# Reading the interface of a minibinder against a MADF domain-containing protein

The starting design is an 87-residue minibinder that lays two helices across a helical surface of its target, a MADF domain-containing protein from Strongyloidea. All structures and binding changes here are computed, not measured in the lab.

Target sequence: MDFAAKCQLISLVEEEECIWNPSIEDYSRLDKKNASWNRIHAAMAENGYSGGLLELKTQWKNLRDQWRKNQLNRGGVNCRPWTFEKHLLFLATAQNEA

Starting design: RTLEEFEDEFFELKRERRRRMRRLKRRAERRGSEEEMRRVAALARLFRRLFALFYRIMYSDGLDVSAKKRRLEKILEAIKKALASVR

Computed backbone of the complex, before any changes:
């Protein structure tokens, strides 16, 4: 997936709060998460994505895990802005709401 | 106006969109209005398409900077117009 496609994936995940916000009831609802991922896949396909749902979930997992790693390293050695940091700022709101 | 300034404005509009859409959705749910829920869904689709277009233009390798700026200006204006319709 190219950079623009990853940005679109991040934006679509932001709209599906049950995927990323543990403070809401739907976060524990597998049926809600499955519906959200189907919507994300359909929207990605509408814009030219030809891959499967598993690839999207894997890409999201990698982005989220890297974001978490970057949060632990705040103010650490070689603290450069990560290229997706501005796109993932909404994840910080889930931390504050917990 | 630089491409970075276009990007900064985009993220500000994205944050404002999130705030207004959340309020609109909560109101529609409280009222039990199917028409308002359909409007929320239609607006969500519109913003999704505008954001996707912004990403494709802003991060394109194939467009010169002048062409990017002209197209990004139009995309940001469309986002602002859609936001004005969300109370």
């Amino acid at each position: 997936m190219d950079f623009a496609a990853k940005c679109q994936l991040i934006s679509l995940v932001e709209e599906e709060e049950c995927i990323w916000n543990p403070s809401i009831e739907d976060y524990s609802r597998l049926d809600k998460k499955n519906a959200s991922w189907n919507r994300i896949h359909a929207a990605m396909a509408e814009n030219g994505y030809s891959g499967g749902l598993l690839e999207l979930k894997t890409q999201w997992k990698n982005l989220r895990d890297q974001w978490r790693k970057n949060q632990l390293n705040r103010g650490g050695v070689n603290c450069r802005p990560w290229t997706f940091e501005k796109h993932l700022l909404f994840l910080a709101t889930a931390q504050n709401e917990a | 106006r630089t491409l970075e300034e276009f990007e900064d404005e985009f993220f500000e509009l994205k944050r404002e969109r999130r705030r207004r859409m959340r309020r609109l959705k909560r109101r529609a749910e409280r009222r039990g209005s199917e028409e308002e829920m359909r409007r929320v869904a239609a607006l969500a689709r519109l913003f999704r398409r505008l954001f996707a277009l912004f990403y494709r233009i802003m991060y394109s390798d194939g467009l010169d900077v002048s062409a990017k700026k002209r197209r990004l200006e139009k995309i940001l204006e469309a986002i602002k117009k859609a936001l004005a319709s969300v109370r």

On the binder's first helix, E7 and D8 form salt bridges with target K86, and F11 rests against target K86 and H87. Farther along, binder K14, R17 and R18 meet the acidic target pair E14 and E15.

On the binder's second helix, R48 lies against target L12, R49 pairs with target E46, and A52 sits on target Q8. Binder Y55 and Y59 together cover target F3, A4, C7, Q8, S11 and H87. Every mutation is in the binder, and each variant is built from the running best, initially the starting design.

## The middle of the second helix and the acidic patch

Does Y to W at position 55 weaken or strengthen binding to the target?

It is predicted to weaken binding. Binder Y55 touches target A4, C7, Q8, S11 and H87. Tryptophan keeps C7 and H87 and hydrogen-bonds to S11, but gives up A4 and Q8, while binder Y59 loses its hold on target H87. The larger ring probably fits poorly and disturbs its neighbor.

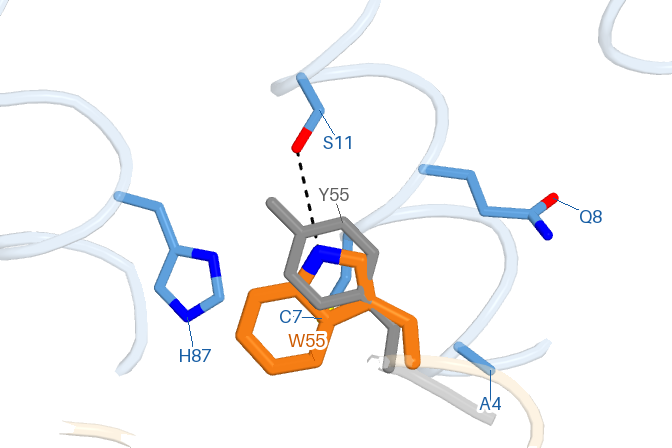
Y to W at position 55, with the old side chain in gray, the new one in orange, and target A4, C7, Q8, S11 and H87 in blue. Throughout, dashed lines are the polar contacts of just the one model drawn; the discussion ignores those that don't recur across predictions.

Does A to T at position 52 hurt binding?

Yes, predicted binding suffers badly. Alanine rests on target Q8, and threonine touches both Q8 and target N47. The added contact does not explain the loss, though a branched side chain may be awkward in so close a space, and threonine favors helices less than alanine does.

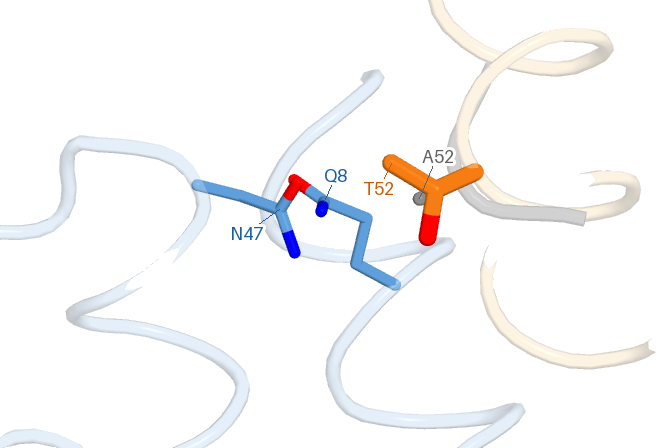
A to T at position 52, with target Q8 and N47.

What is the expected outcome of R to N at position 18 with Y to F at position 55, relative to the running best?

Binding is likely improved, and both mutations carry forward. Binder R18 touches target W20 and hydrogen-bonds to the backbone of target E14; asparagine bonds to E14 and leaves W20. Phenylalanine keeps all of tyrosine's packing partners, suggesting that the hydroxyl is dispensable.

Elsewhere, binder E4 gains a salt bridge to target K86, and binder A52 trades packing on target Q8 for a backbone hydrogen bond. Binder K14 and Y59 let go of target S11 and A4, respectively. Neither mutation can take the credit alone.

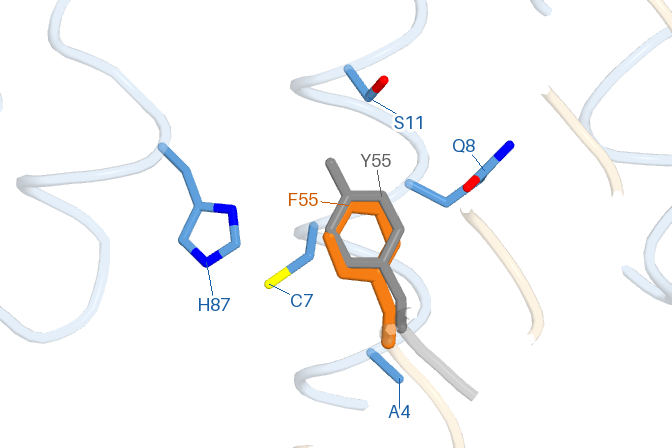
Y to F at position 55, with target A4, C7, Q8, S11 and H87.

With K to Q at position 14 and A to F at position 52, which way does binding move, if at all?

Sharply downward, in the prediction. Glutamine replaces the salt bridge to target E14 with hydrogen bonds to target S11 and E14. Phenylalanine lies against target Q8 and N47 without alanine's backbone bond to Q8. Binder E7 also loses target K86, and binder F55 loses target A4. Bulk at position 52 may push the surfaces apart, though the missing charge could contribute.

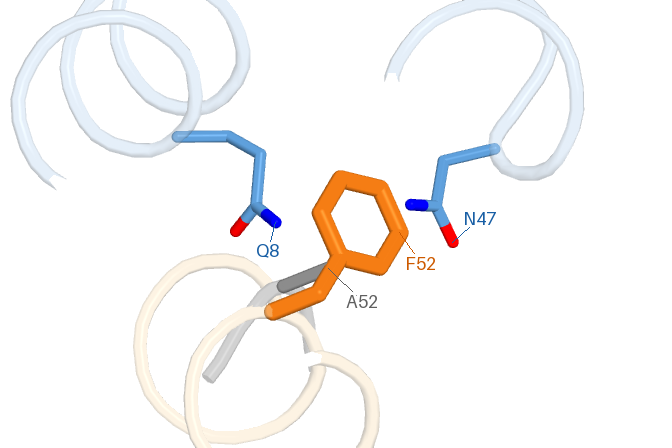
A to F at position 52, with target Q8 and N47.

## Around target K86, H87 and A4

Does F to L at position 11, with R to E at position 17, weaken or strengthen binding?

It weakens computed binding. Leucine still touches target K86 and H87, but glutamate turns a salt bridge with target E15 into a meeting of like charges. Binder E7 shifts from target K86 to H87, binder N18 loses its bond to target E14, and binder Y59 stops packing against H87. Repulsion is a plausible cause, though its effect cannot be separated from that of the lost ring.

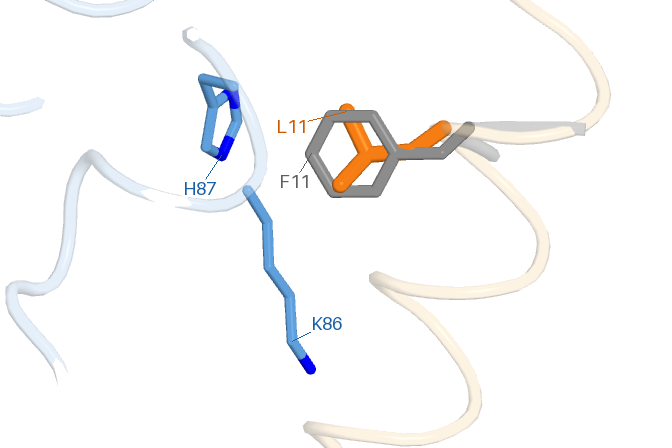
F to L at position 11, with target K86 and H87.

Does E to L at position 4, with Y to L at position 59, hurt binding?

Yes, the predicted damage is large. In the running best, binder E4 pairs with target K86, while binder Y59 covers target F3, C7 and H87 and hydrogen-bonds to H87. The variant cannot be placed reliably on the target, so its contacts are unknown. Leucine supplies neither the charge nor the hydroxyl-bearing ring, and either absence could matter.

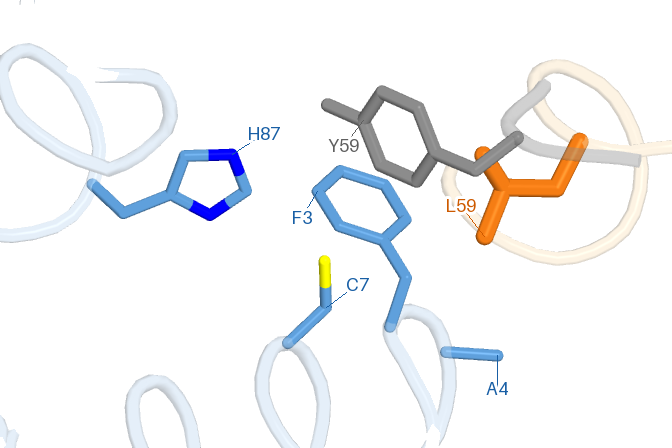
Y to L at position 59, with target F3, A4, C7 and H87.

How is R to K at position 56 expected to compare with the running best?

Binding is likely comparable, and the running best keeps arginine. Both side chains are positive and only graze target A4, so the exchange probably has little to disturb.

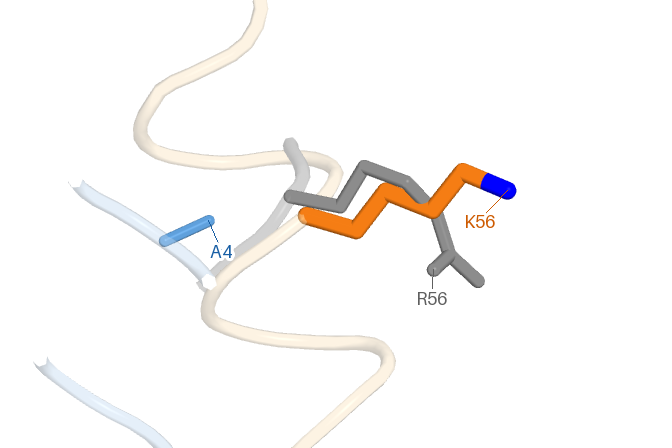
R to K at position 56, with target A4.

## Along the face of the second helix

For R to K at position 48 with R to E at position 49, what is the direction of any change?

Modelled binding falls steeply. Lysine retains binder R48's contact with target L12 and salt bridge to target E15, but lacks its backbone bond to target Q8. Binder R49 only brushes target N47 in the running best, and glutamate finds no stable partner. These modest changes do not readily explain the fall, although a new negative charge near target E46 may be unfavorable.

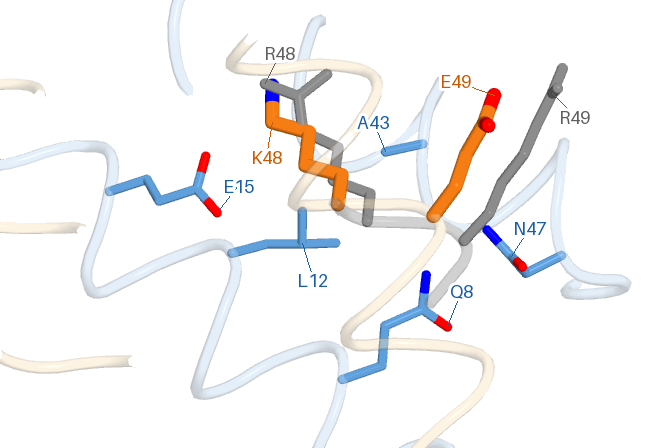
R to K at position 48 and R to E at position 49, with target Q8, L12, E15, A43 and N47.

Does F to W at position 55 weaken or strengthen binding?

It weakens predicted binding. Tryptophan holds target A4, C7 and H87 but loses target Q8 and S11. Binder A52 and Y59 lose their hydrogen bonds to the target, and binder E7 its salt bridge. As when it replaces tyrosine, the double ring seems too large to sit here without unsettling nearby contacts.

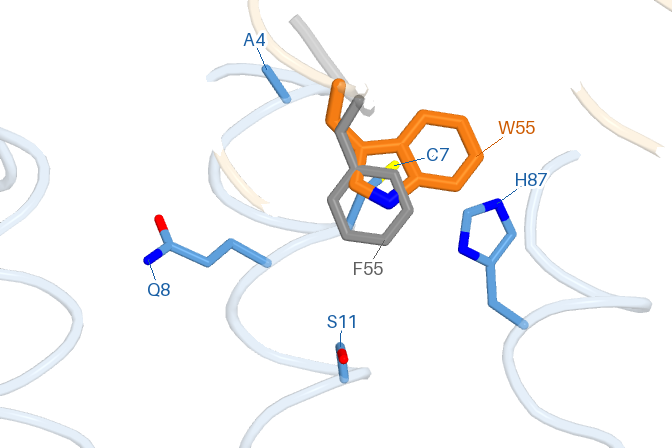
F to W at position 55, with target A4, C7, Q8, S11 and H87.

Does F to M at position 55 hurt binding?

Yes, it is predicted to hurt severely. Methionine reaches target C7, Q8 and S11 but misses target A4 and H87, and a regained bond from binder K14 to target S11 does not compensate. A thin, flexible chain apparently cannot span this patch as a flat ring does.

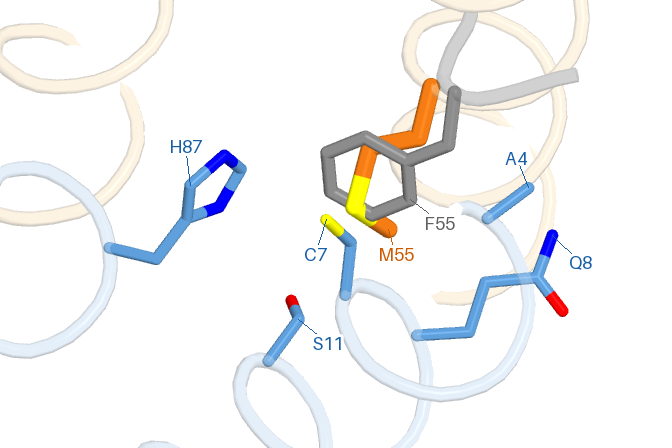
F to M at position 55, with target A4, C7, Q8, S11 and H87.

What is the expected outcome of K to H at position 14 with F to G at position 55?

Binding is likely far poorer than in the running best, and no dependable bound arrangement emerges. Glycine removes the ring that spans target A4 to H87 and can loosen a helix. Histidine, mostly neutral, is unlikely to reproduce lysine's salt bridge to target E14. Both mutations could contribute.

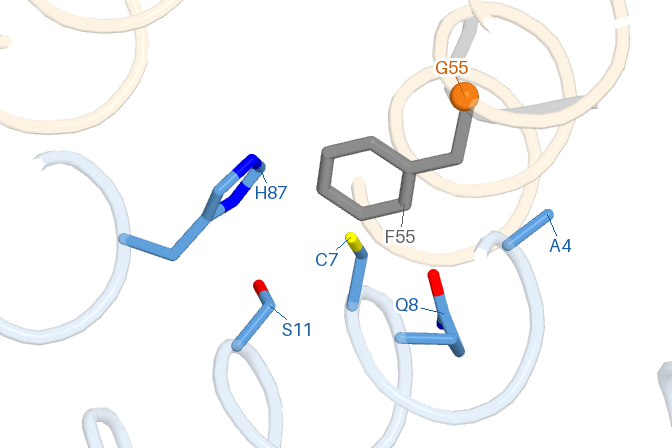
F to G at position 55, with the variant laid onto the earlier design's pose beside target A4, C7, Q8, S11 and H87.

## The first helix and its neighbors across the interface

With F to Y at position 11 and A to N at position 52, which way does binding move, if at all?

Computed binding drops a long way. Tyrosine keeps target K86 and H87, reaches target L89, and hydrogen-bonds to the target backbone from K86 to L88. Asparagine bonds to target N47 and touches target Q8, losing alanine's backbone bond there. The new hydrogen bonds may not repay the cost of taking polar groups out of water.

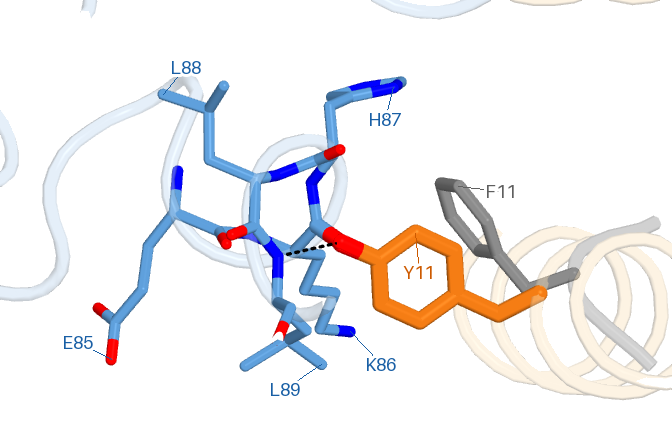
F to Y at position 11, with target E85, K86, H87, L88 and L89.

Does F to Y at position 11, on its own, weaken or strengthen binding?

It greatly weakens predicted binding. The ring still lies on target K86 and H87 and adds a hydrogen bond to H87, so the contacts do not account for the loss. The hydroxyl is the only chemical difference, which suggests that this site accommodates its length or polarity poorly.

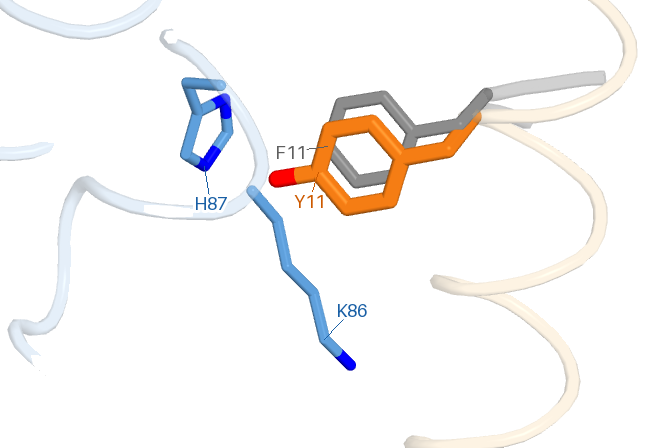
F to Y at position 11, with target K86 and H87.

Does E to L at position 7, with A to S at position 52, hurt binding?

No, predicted binding is essentially unchanged, and neither mutation is kept. Leucine gives up the salt bridge and merely skims target K86, perhaps tolerably because binder E4 and D8 still pair with it. Serine seems small enough to preserve alanine's backbone bond to target Q8 and its contact with target N47.

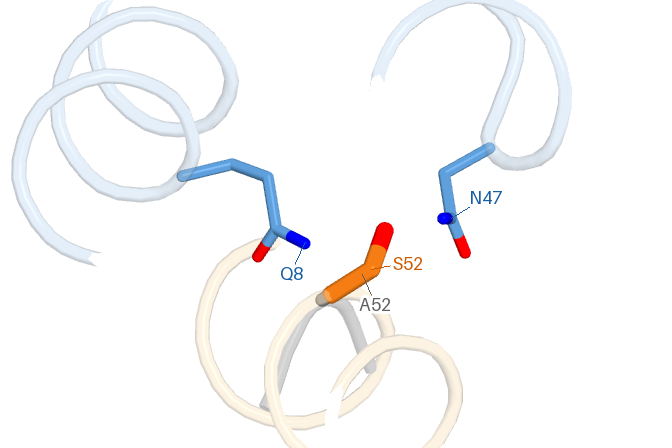
A to S at position 52, with target Q8 and N47.

How is E to M at position 7, with F to Y at position 11, expected to compare with the running best?

Binding is likely much impaired. Methionine exchanges the salt bridge to target K86 for contact with target H87, and tyrosine again adds a hydrogen bond to H87. Tyrosine alone produces a large loss, so it is the probable cause, and methionine offers no rescue.

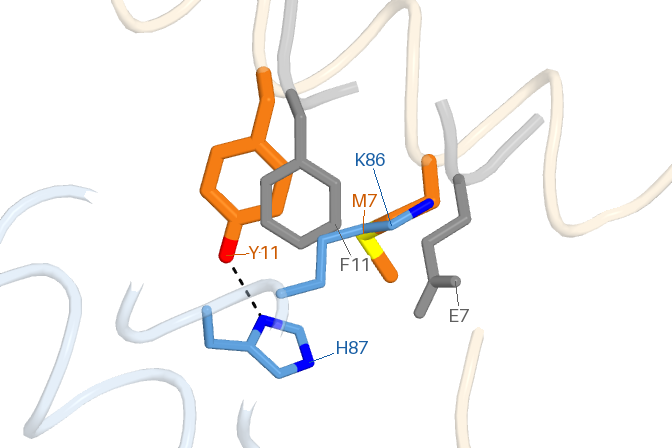
F to Y at position 11 and E to M at position 7, with target K86 and H87.

## Along the target helix from A4 to E15

For K to Q at position 14 with F to W at position 55, what is the direction of any change?

Downward: modelled binding deteriorates. Both new side chains hydrogen-bond to target S11, but glutamine only rests against target E14 where lysine forms a salt bridge, and tryptophan leaves target A4 and Q8. Binder E7 and R17 lose their salt bridges to the target too. The outcome resembles that of tryptophan alone, leaving glutamine's share unclear.

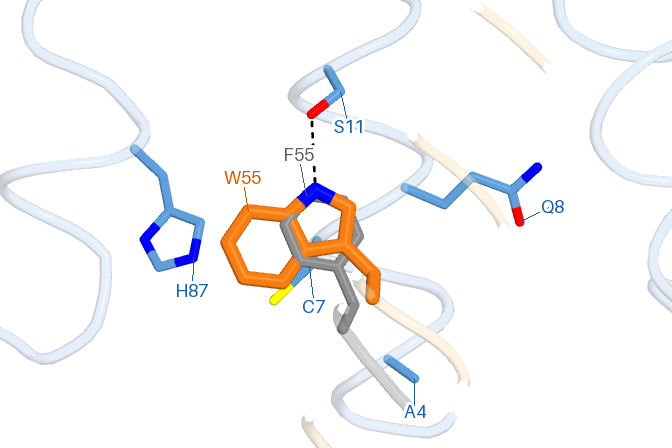
F to W at position 55, with target A4, C7, Q8, S11 and H87.

Does F to A at position 11, with R to M at position 48, weaken or strengthen binding?

The pair is predicted to weaken it. Alanine makes no lasting target contact, and binder F55 and Y59 also stop packing against target H87, hinting that binder F11 helps hold this cluster together. Methionine keeps the backbone bond to target Q8 but moves from target L12 and E15 to A43 and E46. New salt bridges from binder R49 and R56 to target E46 and D2 do not make up the difference.

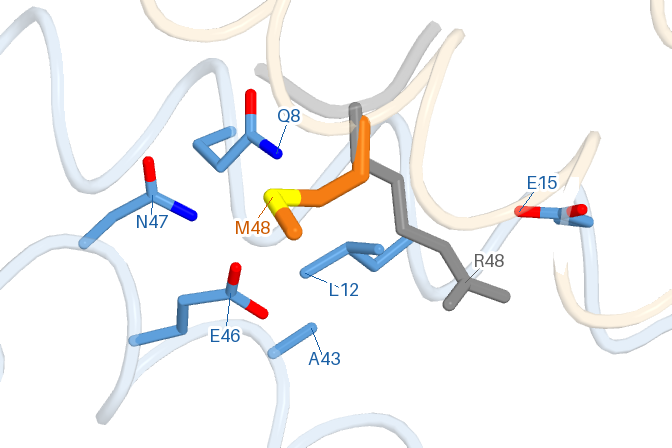
R to M at position 48, with target Q8, L12, E15, A43, E46 and N47.

Does R to H at position 48 hurt binding?

No, it is predicted to help, and this variant becomes the running best. Histidine retains the backbone bond to target Q8 and the contact with target L12, adds target A43, and replaces the salt bridge to target E15 with a hydrogen bond. Its compact ring probably fits between L12 and A43 while still offering E15 a polar partner.

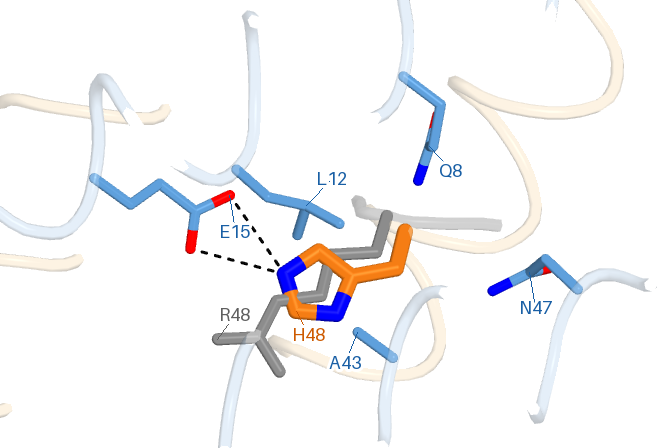
R to H at position 48, with target Q8, L12, E15, A43 and N47.

What is the expected outcome of F to W at position 55 with Y to F at position 59?

Binding is likely far weaker than in the running best. Tryptophan loses target Q8 and S11, while phenylalanine keeps target F3 and C7, gains A4 and leaves H87 entirely. Binder H48 and A52 also lose their hydrogen bonds to the target. Tryptophan alone costs less in earlier designs, suggesting that the hydroxyl of binder Y59 matters, though no variant isolates it.

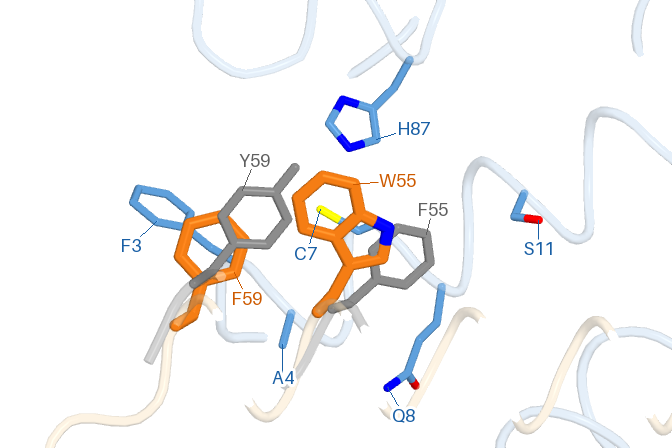
F to W at position 55 and Y to F at position 59, with target F3, A4, C7, Q8, S11 and H87.

## The whole interface

The overall best design carries R to N at position 18, R to H at position 48 and Y to F at position 55. Its predicted binding is far better than that of the starting design, and its interface is modelled with confidence.

Final design: RTLEEFEDEFFELKRERNRRMRRLKRRAERRGSEEEMRRVAALARLFHRLFALFFRIMYSDGLDVSAKKRRLEKILEAIKKALASVR

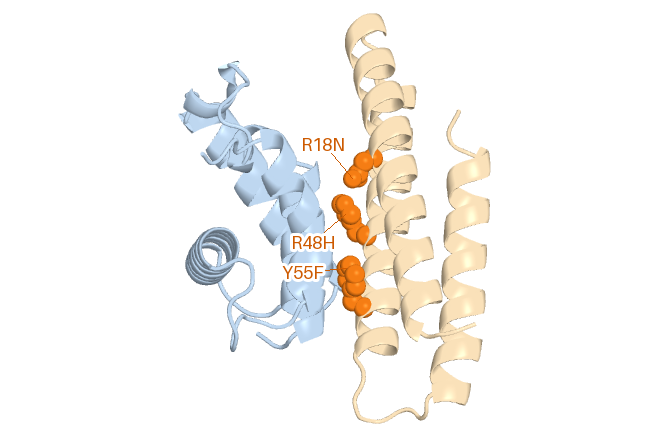
The final complex, with the target in pale blue, the binder in pale orange, and side chains that differ from the start as orange spheres.

The predictions favor three binder rings around target H87: phenylalanine at positions 11 and 55, and tyrosine at 59, although the evidence for 59 comes only from paired mutations. Beside them, they favor a very small residue at 52, alanine or possibly serine, against target Q8 and N47, and histidine at 48, which combines packing with a hydrogen bond to target E15.

Around this core, the favored design sets acidic side chains toward target K86, and basic or hydrogen-bonding ones at binder positions 14, 17 and 18 toward target E14 and E15. Binder positions 7 and 56 appear more forgiving.

The predictions argue against tyrosine at 11, tryptophan or methionine at 55, and threonine at 52. With less certainty, they also disfavor larger residues at 52, glycine at 55, and negative charge at 17 or 49. On this target, preserving the fit of the core appears to matter more than adding hydrogen bonds.